Tuning a nanobody against Fe2+ transport system protein A

The most distinctive residue at this site is the target's N-terminal methionine, a flexible, greasy side chain at the head of a loop rich in small nonpolar residues. The target is Fe2+ transport system protein A from environmental samples, possibly just one domain of it, and the binder is a 120-residue nanobody. All structures and binding outcomes here are computed, and none has been checked by experiment.

Target sequence: MTIPLSVTPPGAVAVVVDVDAGPGLRSRLMNMGFVAGARVRVLENGGGHLLVSVGEGPGRTVVLSRGAANKIIVEVETRPGPEKALR

Starting nanobody: QVQLQESGGGLVQPGGSLRLSCAASGSIFRTSILGWYRQDPGKGRELVALIDPNGDTYYAGSVKGRFTISRDNAKNTVYLEMSSLKPEDTAVYYCNAFVWVSPSSPDDFWGQGTQVTVSS

The two are predicted to dock like this:
Amino acid sequence: MTIPLSVTPPGAVAVVVDVDAGPGLRSRLMNMGFVAGARVRVLENGGGHLLVSVGEGPGRTVVLSRGAANKIIVEVETRPGPEKALR
Amino acid sequence: QVQLQESGGGLVQPGGSLRLSCAASGSIFRTSILGWYRQDPGKGRELVALIDPNGDTYYAGSVKGRFTISRDNAKNTVYLEMSSLKPEDTAVYYCNAFVWVSPSSPDDFWGQGTQVTVSS
């Protein structure tokens, strides 16, 4: 499922799908490594900021405002809710 | 466990308004992140709007300023107020709830969808 990065908890791993932002912010986020297909690991989410690792392996640690993280659309693997799991 | 039922879809003229409702049953509504997704024929499902348990919202750039998501915890209901509707908004709209049971993957629940058609 696709979600904004801002709603992912610490320990989550996600893949960037798009940066849904104006040209200036989009370019800045892409230059930090938030490009389609990039892997993102959430290290901290709180206090109005996210701390994430972006890229392969250990990646590059980036601090994002919650507003900037709201613009980064990611894909996460989901488990079916308990009702679906009973099928 | 969460069951979701959408309502309020229909046919509307360009520039018109609709209100979608999603009634939730189950014990985890208040702790879920709630959202609306839409799907055009022949396209993938697109995120439209989200609202978290704290009331913080997200909107896709294509709908920002025209759509408003809200939640009523007393009624276990999430709403999508749609205004200034365009033909491009034509889709099946799905209600979604998800909760992070573990950091690796969220558990997700989907409604059955409601059709919105914007046509002159």
């Amino acid at each position: 499922m696709t979600i904004p990065l801002s709603v992912t908890p610490p320990g989550a791993v996600a893949v960037v799908v798009d940066v849904d932002a104006g040209p200036g912010l989009r370019s800045r986020l892409m230059n930090m490594g938030f490009v389609a297909g990039a892997r993102v690991r959430v290290l901290e989410n709180g206090g109005g900021h996210l701390l994430v690792s972006v890229g392969e392996g250990p990646g590059r640690t980036v601090v994002l405002s919650r507003g900037a993280a709201n613009k980064i659309i990611v894909e996460v693997e989901t488990r079916p809710g308990p009702e679906k799991a009973l099928r | 466990q969460v069951q979701l039922q959408e309502s309020g879809g229909g046919l509307v003229q360009p520039g018109g308004s609709l209100r979608l409702s999603c009634a939730a049953s189950g014990s985890i509504f208040r702790t879920s992140i709630l959202g609306w997704y839409r799907q055009d024929p022949g396209k993938g499902r697109e995120l439209v709007a989200l609202i978290d348990p704290n009331g913080d919202t997200y909107y896709a750039g294509s709908v920002k300023g025209r759509f408003t998501i809200s939640r009523d915890n007393a009624k276990n209901t999430v709403y999508l107020e749609m205004s200034s509707l365009k033909p491009e908004d034509t889709a099946v709209y799905y209600c979604n709830a998800f909760v992070w049971v573990s950091p690796s993957s969220p558990d997700d629940f989907w409604g059955q969808g409601t059709q919105v058609t914007v046509s002159s």

Numbering runs sequentially along each chain, without an antibody numbering scheme. In the starting model, the binder's CDR2 residue Y58 lies against target P4, N70 and I73 and hydrogen bonds to D20. In CDR3, binder F98 covers target M1, I3 and V7, while binder W100 sits among target I3, T8, P9, A12 and V76. The rest of CDR3 follows the target's loop from E77 onward. Every replacement is in the binder, and each mutant is built on and compared with the best design so far.

The first mutant combines S102T and S105G in CDR3, and its engagement with the target likely fades sharply. Binder S102 only grazes target R79, while S105 hydrogen bonds to the backbone of target E77. The mutant cannot be placed reliably. Glycine removes a hydroxyl and loosens the loop, which may matter, but the two replacements cannot be separated.

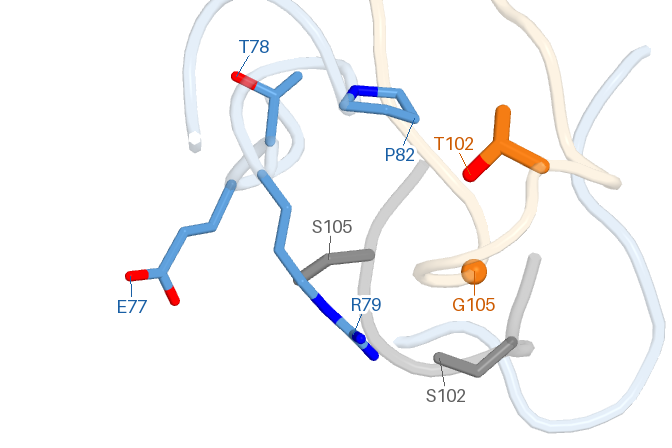
S102T and S105G overlaid on the earlier pose near target E77 and R79, with old side chains gray, new ones orange and target residues blue. The close-ups each come from a single predicted structure, whose polar contacts are dashed; only those that persist from model to model count as bonds in the text.

For Y58W with S102G, the predicted effect on binding is strongly unfavorable. The CDR2 tyrosine offers a ring to target P4, N70 and I73 and a hydroxyl to D20. Tryptophan is bulkier and lacks that hydroxyl, and glycine adds flexibility to CDR3. Either could contribute, and no dependable pose emerges to say which.

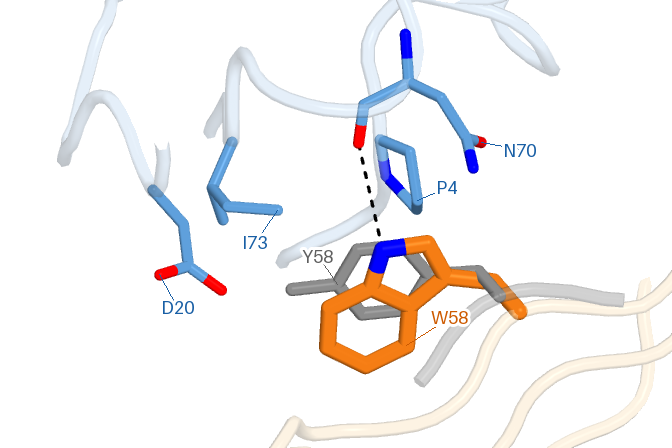
Y58W beside target P4, D20, N70 and I73.

Here D108V, on its own, greatly lowers predicted binding. Binder D108 in CDR3 rests on target T78, pairs its backbone with R79 and G81, and forms a salt bridge with K84. With valine, the model finds no convincing complex. Losing the charge and adding a branch next to the backbone plausibly disturb this stretch.

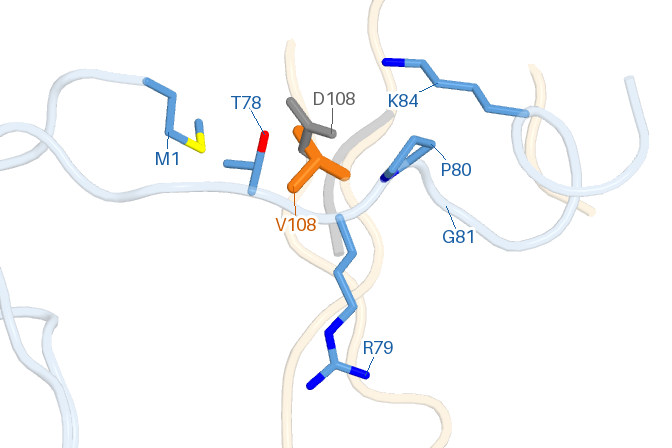
D108V overlaid on the earlier pose, near target T78, R79, G81 and K84.

With S102E and S105I, the binder is predicted to bind much less tightly. The mutant's position is uncertain, so there are no new contacts to read. Isoleucine cannot reproduce the serine's hydrogen bond to target E77, and the added glutamate might be unwelcome near that acidic residue, though both ideas are guesses.

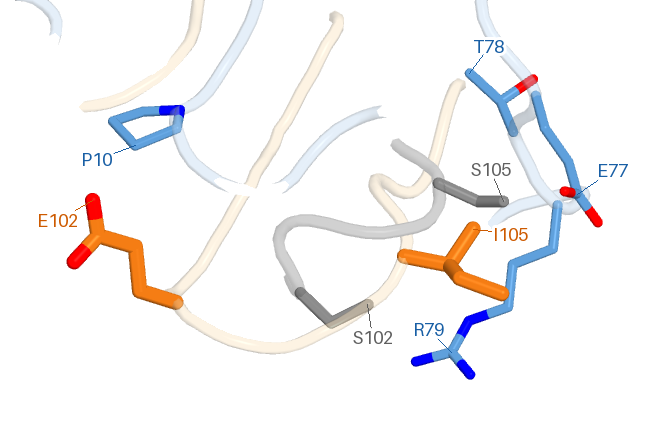
S102E and S105I near target P10, E77 and R79.

When introduced together, Y58N, S105L and D108W severely impair predicted binding. Asparagine gives up the ring against target P4 and I73, leucine drops the hydroxyl near target E77, and tryptophan removes the charge facing target K84. The complex is no longer well defined, and any of these might be responsible.

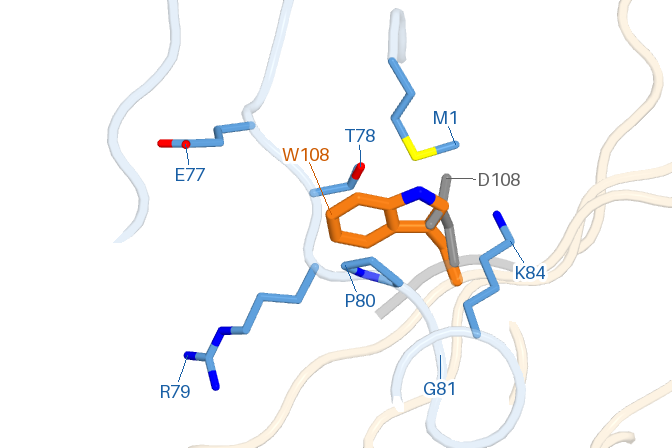
D108W overlaid on the earlier pose, near target T78, R79 and K84.

The mutant carrying I33G, P106G and D108T likely loses much of its engagement with the target. Binder I33 in CDR1 touches target V7, and binder P106 lies on target V76 and T78. Glycines remove both nonpolar surfaces and free the backbone, while threonine cannot keep the salt bridge at 108. No trustworthy arrangement is found.

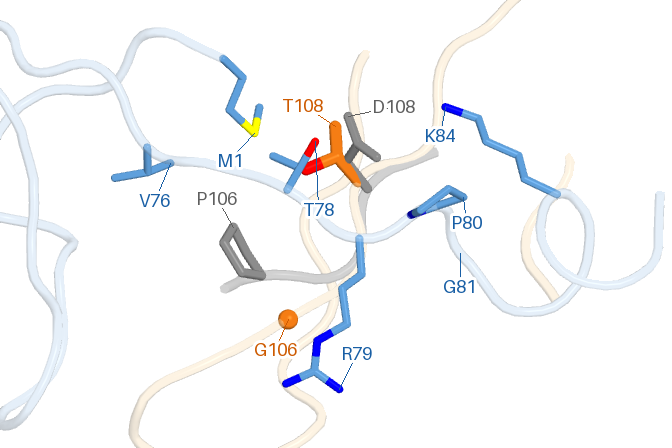
P106G and D108T overlaid on the earlier pose, near target V76, T78 and K84.

For N96D, D108S and F109V together, the computed effect on binding is heavily unfavorable. These CDR3 replacements put a charge beside target M1, remove the partner of target K84, and shrink the ring lying over target G81 and P82. The binder has no clear placement. Losing D108 is a reasonable suspect, given D108V, but is not isolated here.

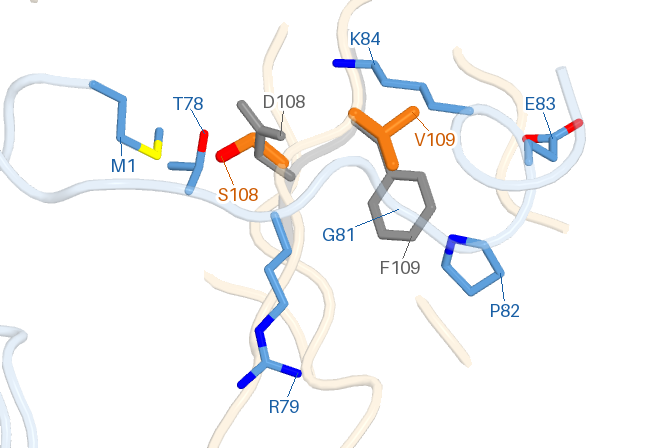
D108S and F109V overlaid on the earlier pose, near target G81, P82 and K84.

Here P103G alone cuts predicted binding drastically. The CDR3 proline sits against target G11, and with glycine the model cannot settle on a complex. That seems a large cost for a small contact, so the proline probably also holds the loop in shape by restricting its backbone.

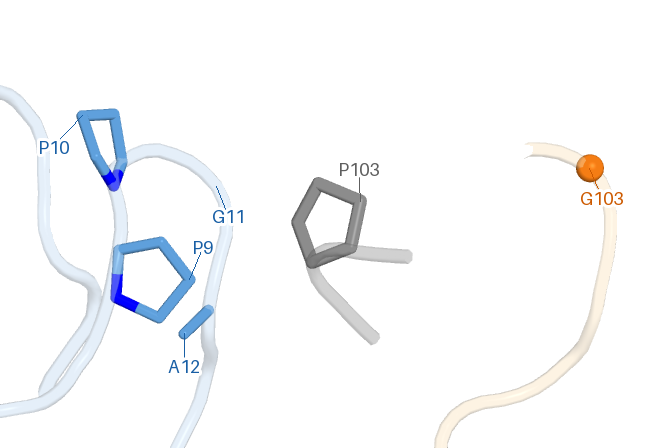
P103G overlaid on the earlier pose, near target P9, P10, G11 and A12.

With S32L in CDR1, the binder is predicted to bind more tightly. Neither serine nor leucine makes lasting contact with the target, so the effect is presumably indirect. Binder P103 gains target P10 and A12, and framework L47 gains target P4. Meanwhile binder Q1, I33 and Y37 lose their packing against target P82, V7 and M1, respectively.

S32L is carried forward. In this design CDR3 also sits differently: binder S104 pairs backbones with target R79, S105 has no regular partner, and D108 and framework W110 lie against target M1.

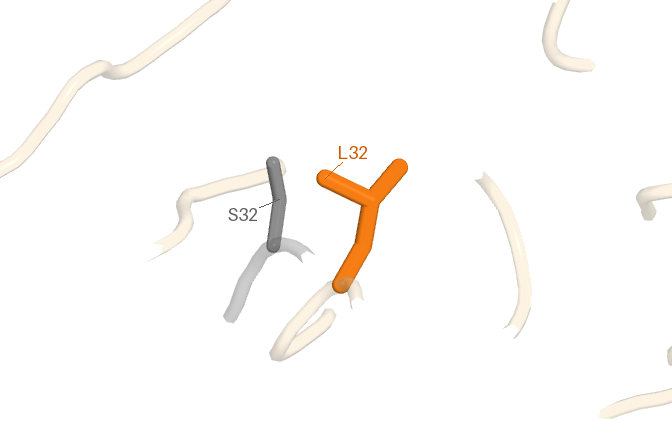
S32L, with no target residue close enough to draw.

When introduced into this binder, N96Y impairs predicted binding. The asparagine only brushes target M1, whereas tyrosine packs against it. Binder W100 and P106 also pick up M1, but D108 and W110 lose it. The ring seems to rearrange the methionine's surroundings, and the new contacts apparently do not repay the old ones.

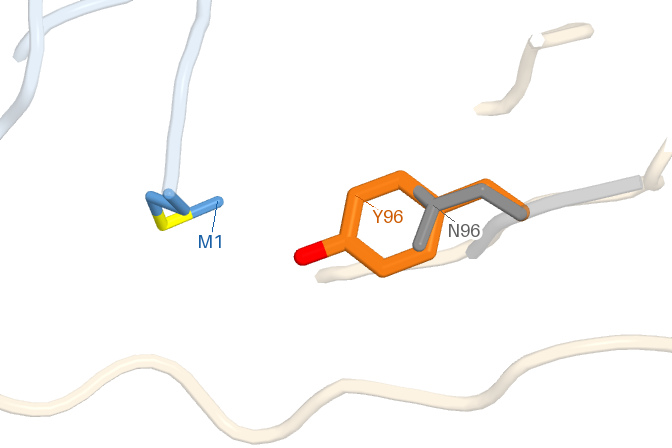
N96Y beside target M1.

The mutant with S105R and D107E likely engages the target more strongly. The new arginine only skims target R79, and position 107 goes from faintly touching target K84 to no consistent contact. These contacts do not explain the gain, and neither replacement can take sole credit. Both join S32L in the best design so far.

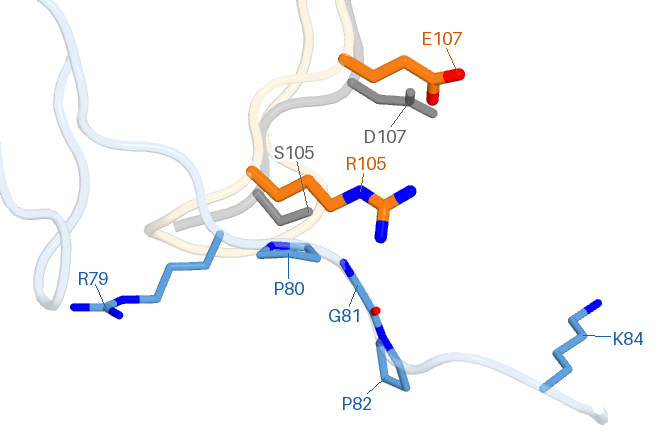
S105R and D107E near target R79 and K84.

For N96A, W100F and S104A, the predicted net effect on binding is about nil. Phenylalanine keeps target I3, P9 and V76 but loses T8 and, having no ring NH, the hydrogen bond to V7's backbone. Alanine at 104 preserves the pairing with target R79, which needs only backbone atoms. Alanine at 96 leaves target M1, as does binder W110. New packing by binder I33 on target V7 and binder P106 on target V76 may compensate. This set is not kept.

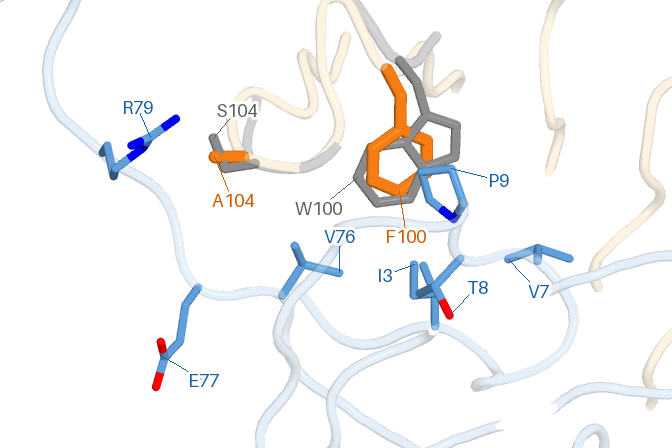
W100F and S104A near target I3, V7, P9, V76 and R79.

Here N96D with P103L lowers predicted binding steeply. Aspartate grazes target M1 much as asparagine does. Proline at 103 fits against target P10, G11 and A12, but leucine hardly reaches P10. The binder shifts, and its W100 leaves target I3 and V76 as packing moves toward V7. Losing the proline is a plausible cause, although the aspartate may contribute.

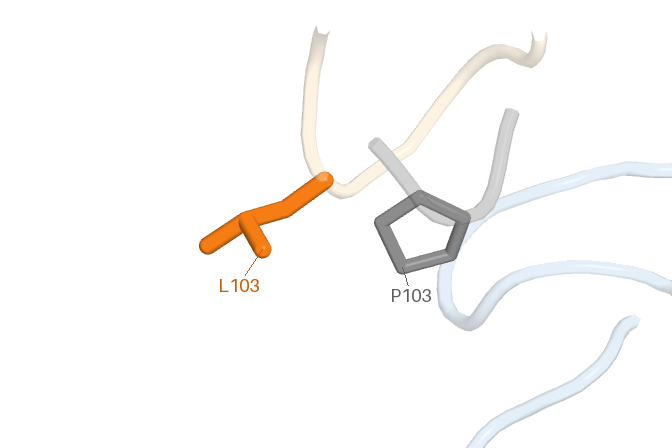
P103L, with the old binder overlaid on the new pose and no target residue close enough to draw.

With W100F, R105Y and D108L, the binder is expected to bind less tightly. Tyrosine now lies against target R79, and leucine adds target T78 while keeping M1. However, phenylalanine retains only target I3 and P9, losing T8, V76 and the bond to V7, and binder W110 leaves M1. W100F is tolerated in the earlier combination, so it cannot simply take the blame.

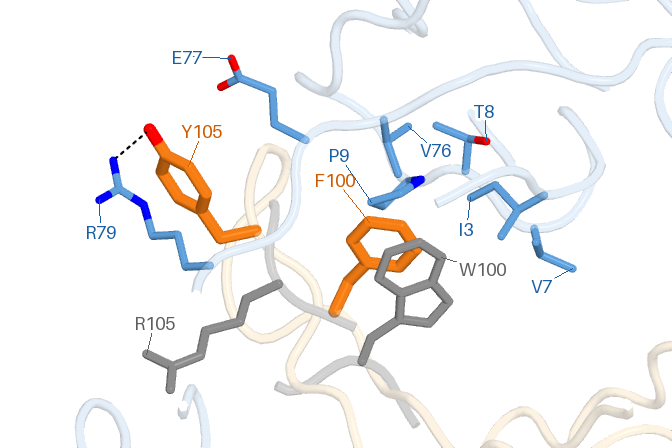
W100F and R105Y near target I3, P9, V76 and R79.

When introduced together, Y58W, S104H and P106T badly impair predicted binding. Tryptophan still covers target P4, N70 and I73, but trades the hydrogen bond to D20 for one to N70's backbone, and binder T57 loses its own bond to N70. Histidine keeps the backbone pairing with target R79 without the packing, and threonine swaps a faint touch on target M1 for one on T78. The disturbed CDR2 hydrogen bonds may matter, but Y58W is never tested alone.

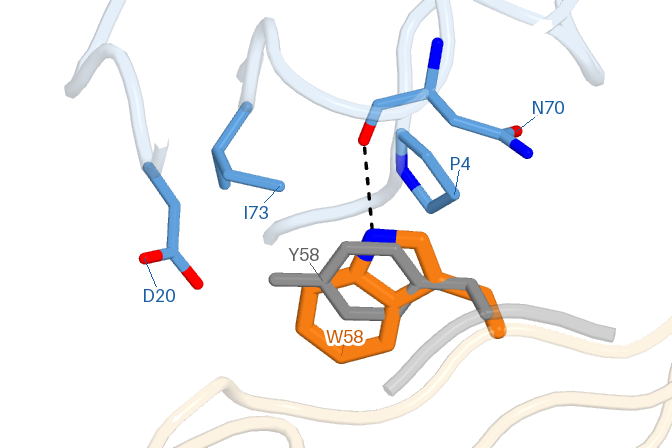
Y58W against target P4, D20, N70 and I73.

The N54G mutant's engagement with the target likely remains steady. This CDR2 position has no persistent target contact as either asparagine or glycine, so its side chain seems dispensable. The best design so far is unchanged.

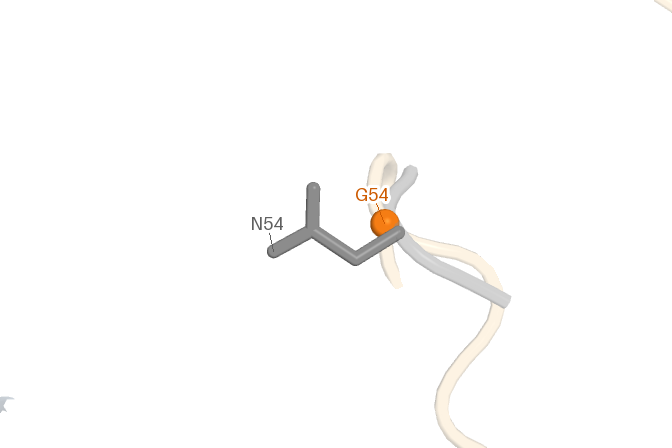
N54G, with no target residue within drawing range.

For L50H, N96Y and P103A, the modelled effect on binding is very unfavorable. Histidine puts a polar ring where CDR2's leucine meets target P4, tyrosine adds bulk by target M1, and alanine removes the proline facing target P10 to A12. No credible pose results. N96Y is costly by itself in the earlier design, and the other replacements may add to that.

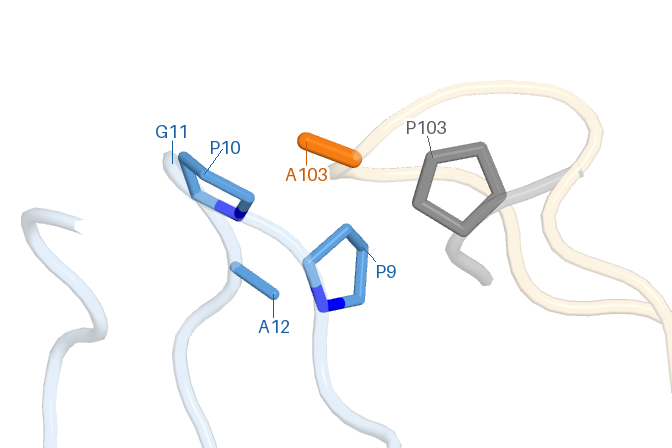
P103A near target P9, P10, G11 and A12.

Here P103G, now on the design carrying S32L, S105R and D107E, greatly lowers predicted binding. Glycine loses target P10, G11 and A12, and the binder moves. Binder R105 finds a salt bridge with target E77 and binder P106 reaches target V76, while W110 loses target M1. The new contacts do not rescue it, supporting the idea that proline supplies both fit and stiffness.

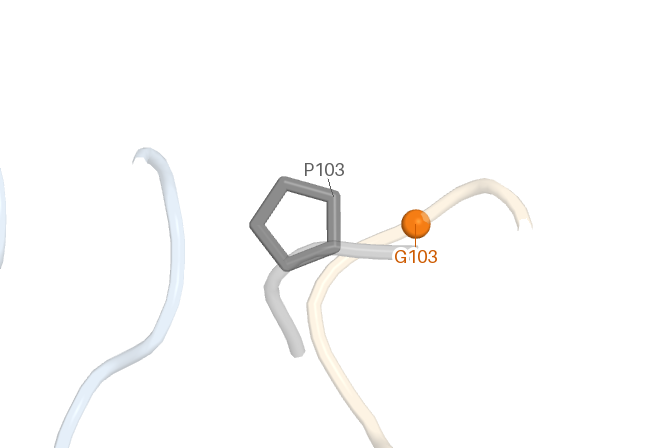
P103G, with the old binder overlaid on the new pose and no target residue near enough to show.

With N54G, V99Y and P106L, the binder is predicted to bind more tightly. Positions 54 and 99 make no sustained target contact before or after. At 106, proline only brushes target M1, whereas leucine packs against it, a natural match for methionine's nonpolar chain. N54G is neutral alone, so P106L is an appealing explanation, but V99Y could help indirectly. All three are kept.

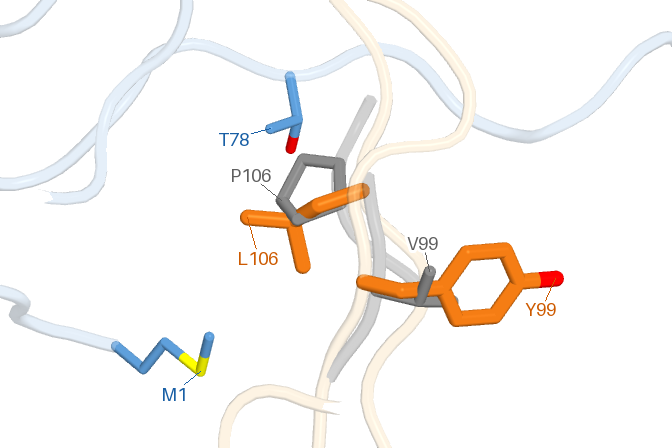
V99Y and P106L, with target M1 and T78.

That mutant is the best design overall, carrying S32L, N54G, V99Y, S105R, P106L and D107E. Its interface is modelled with confidence, and its predicted binding is far better than that of the start.

Final nanobody: QVQLQESGGGLVQPGGSLRLSCAASGSIFRTLILGWYRQDPGKGRELVALIDPGGDTYYAGSVKGRFTISRDNAKNTVYLEMSSLKPEDTAVYYCNAFYWVSPSRLEDFWGQGTQVTVSS

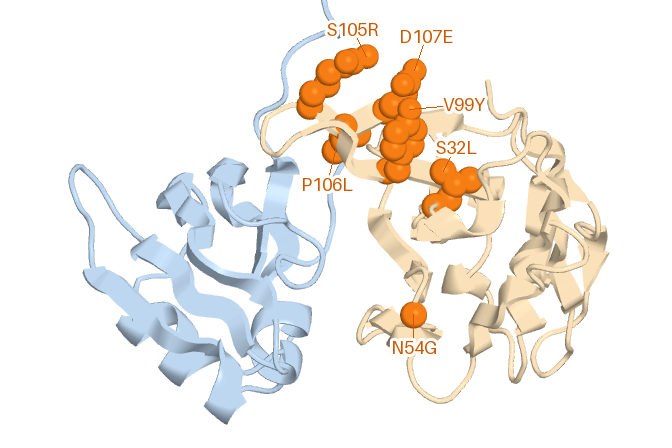
The whole final complex, with the target pale blue, the binder pale orange and side chains that differ from the start as orange spheres.

For this target, the predictions favor nonpolar cover for the N-terminal loop. Binder F98, L106, D108 and W110 gather around target M1, while binder L47 and L50 meet target P4. Position 100 suits an aromatic ring against target I3, P9 and V76. Tryptophan adds a hydrogen bond to target V7, although phenylalanine passes in one combination. The clearest preference is proline at 103, against target P10, G11 and A12.

On the polar side, the models favor keeping binder Y58, whose ring covers target P4 and I73 while its hydroxyl reaches D20. The final model also has salt bridges from binder D52 and D56 to target R66, though no mutant tests them, and a backbone pairing between binder S104 and target R79 that survives different side chains.

The predictions argue against replacing binder P103, putting tyrosine at 96, or giving up Y58 or D108, with the caveat that Y58 only ever changes alongside other residues. Extra contacts do not guarantee better predicted binding, and positions with little or no target contact, such as 32 and the 105 and 107 pair, are worth exploring.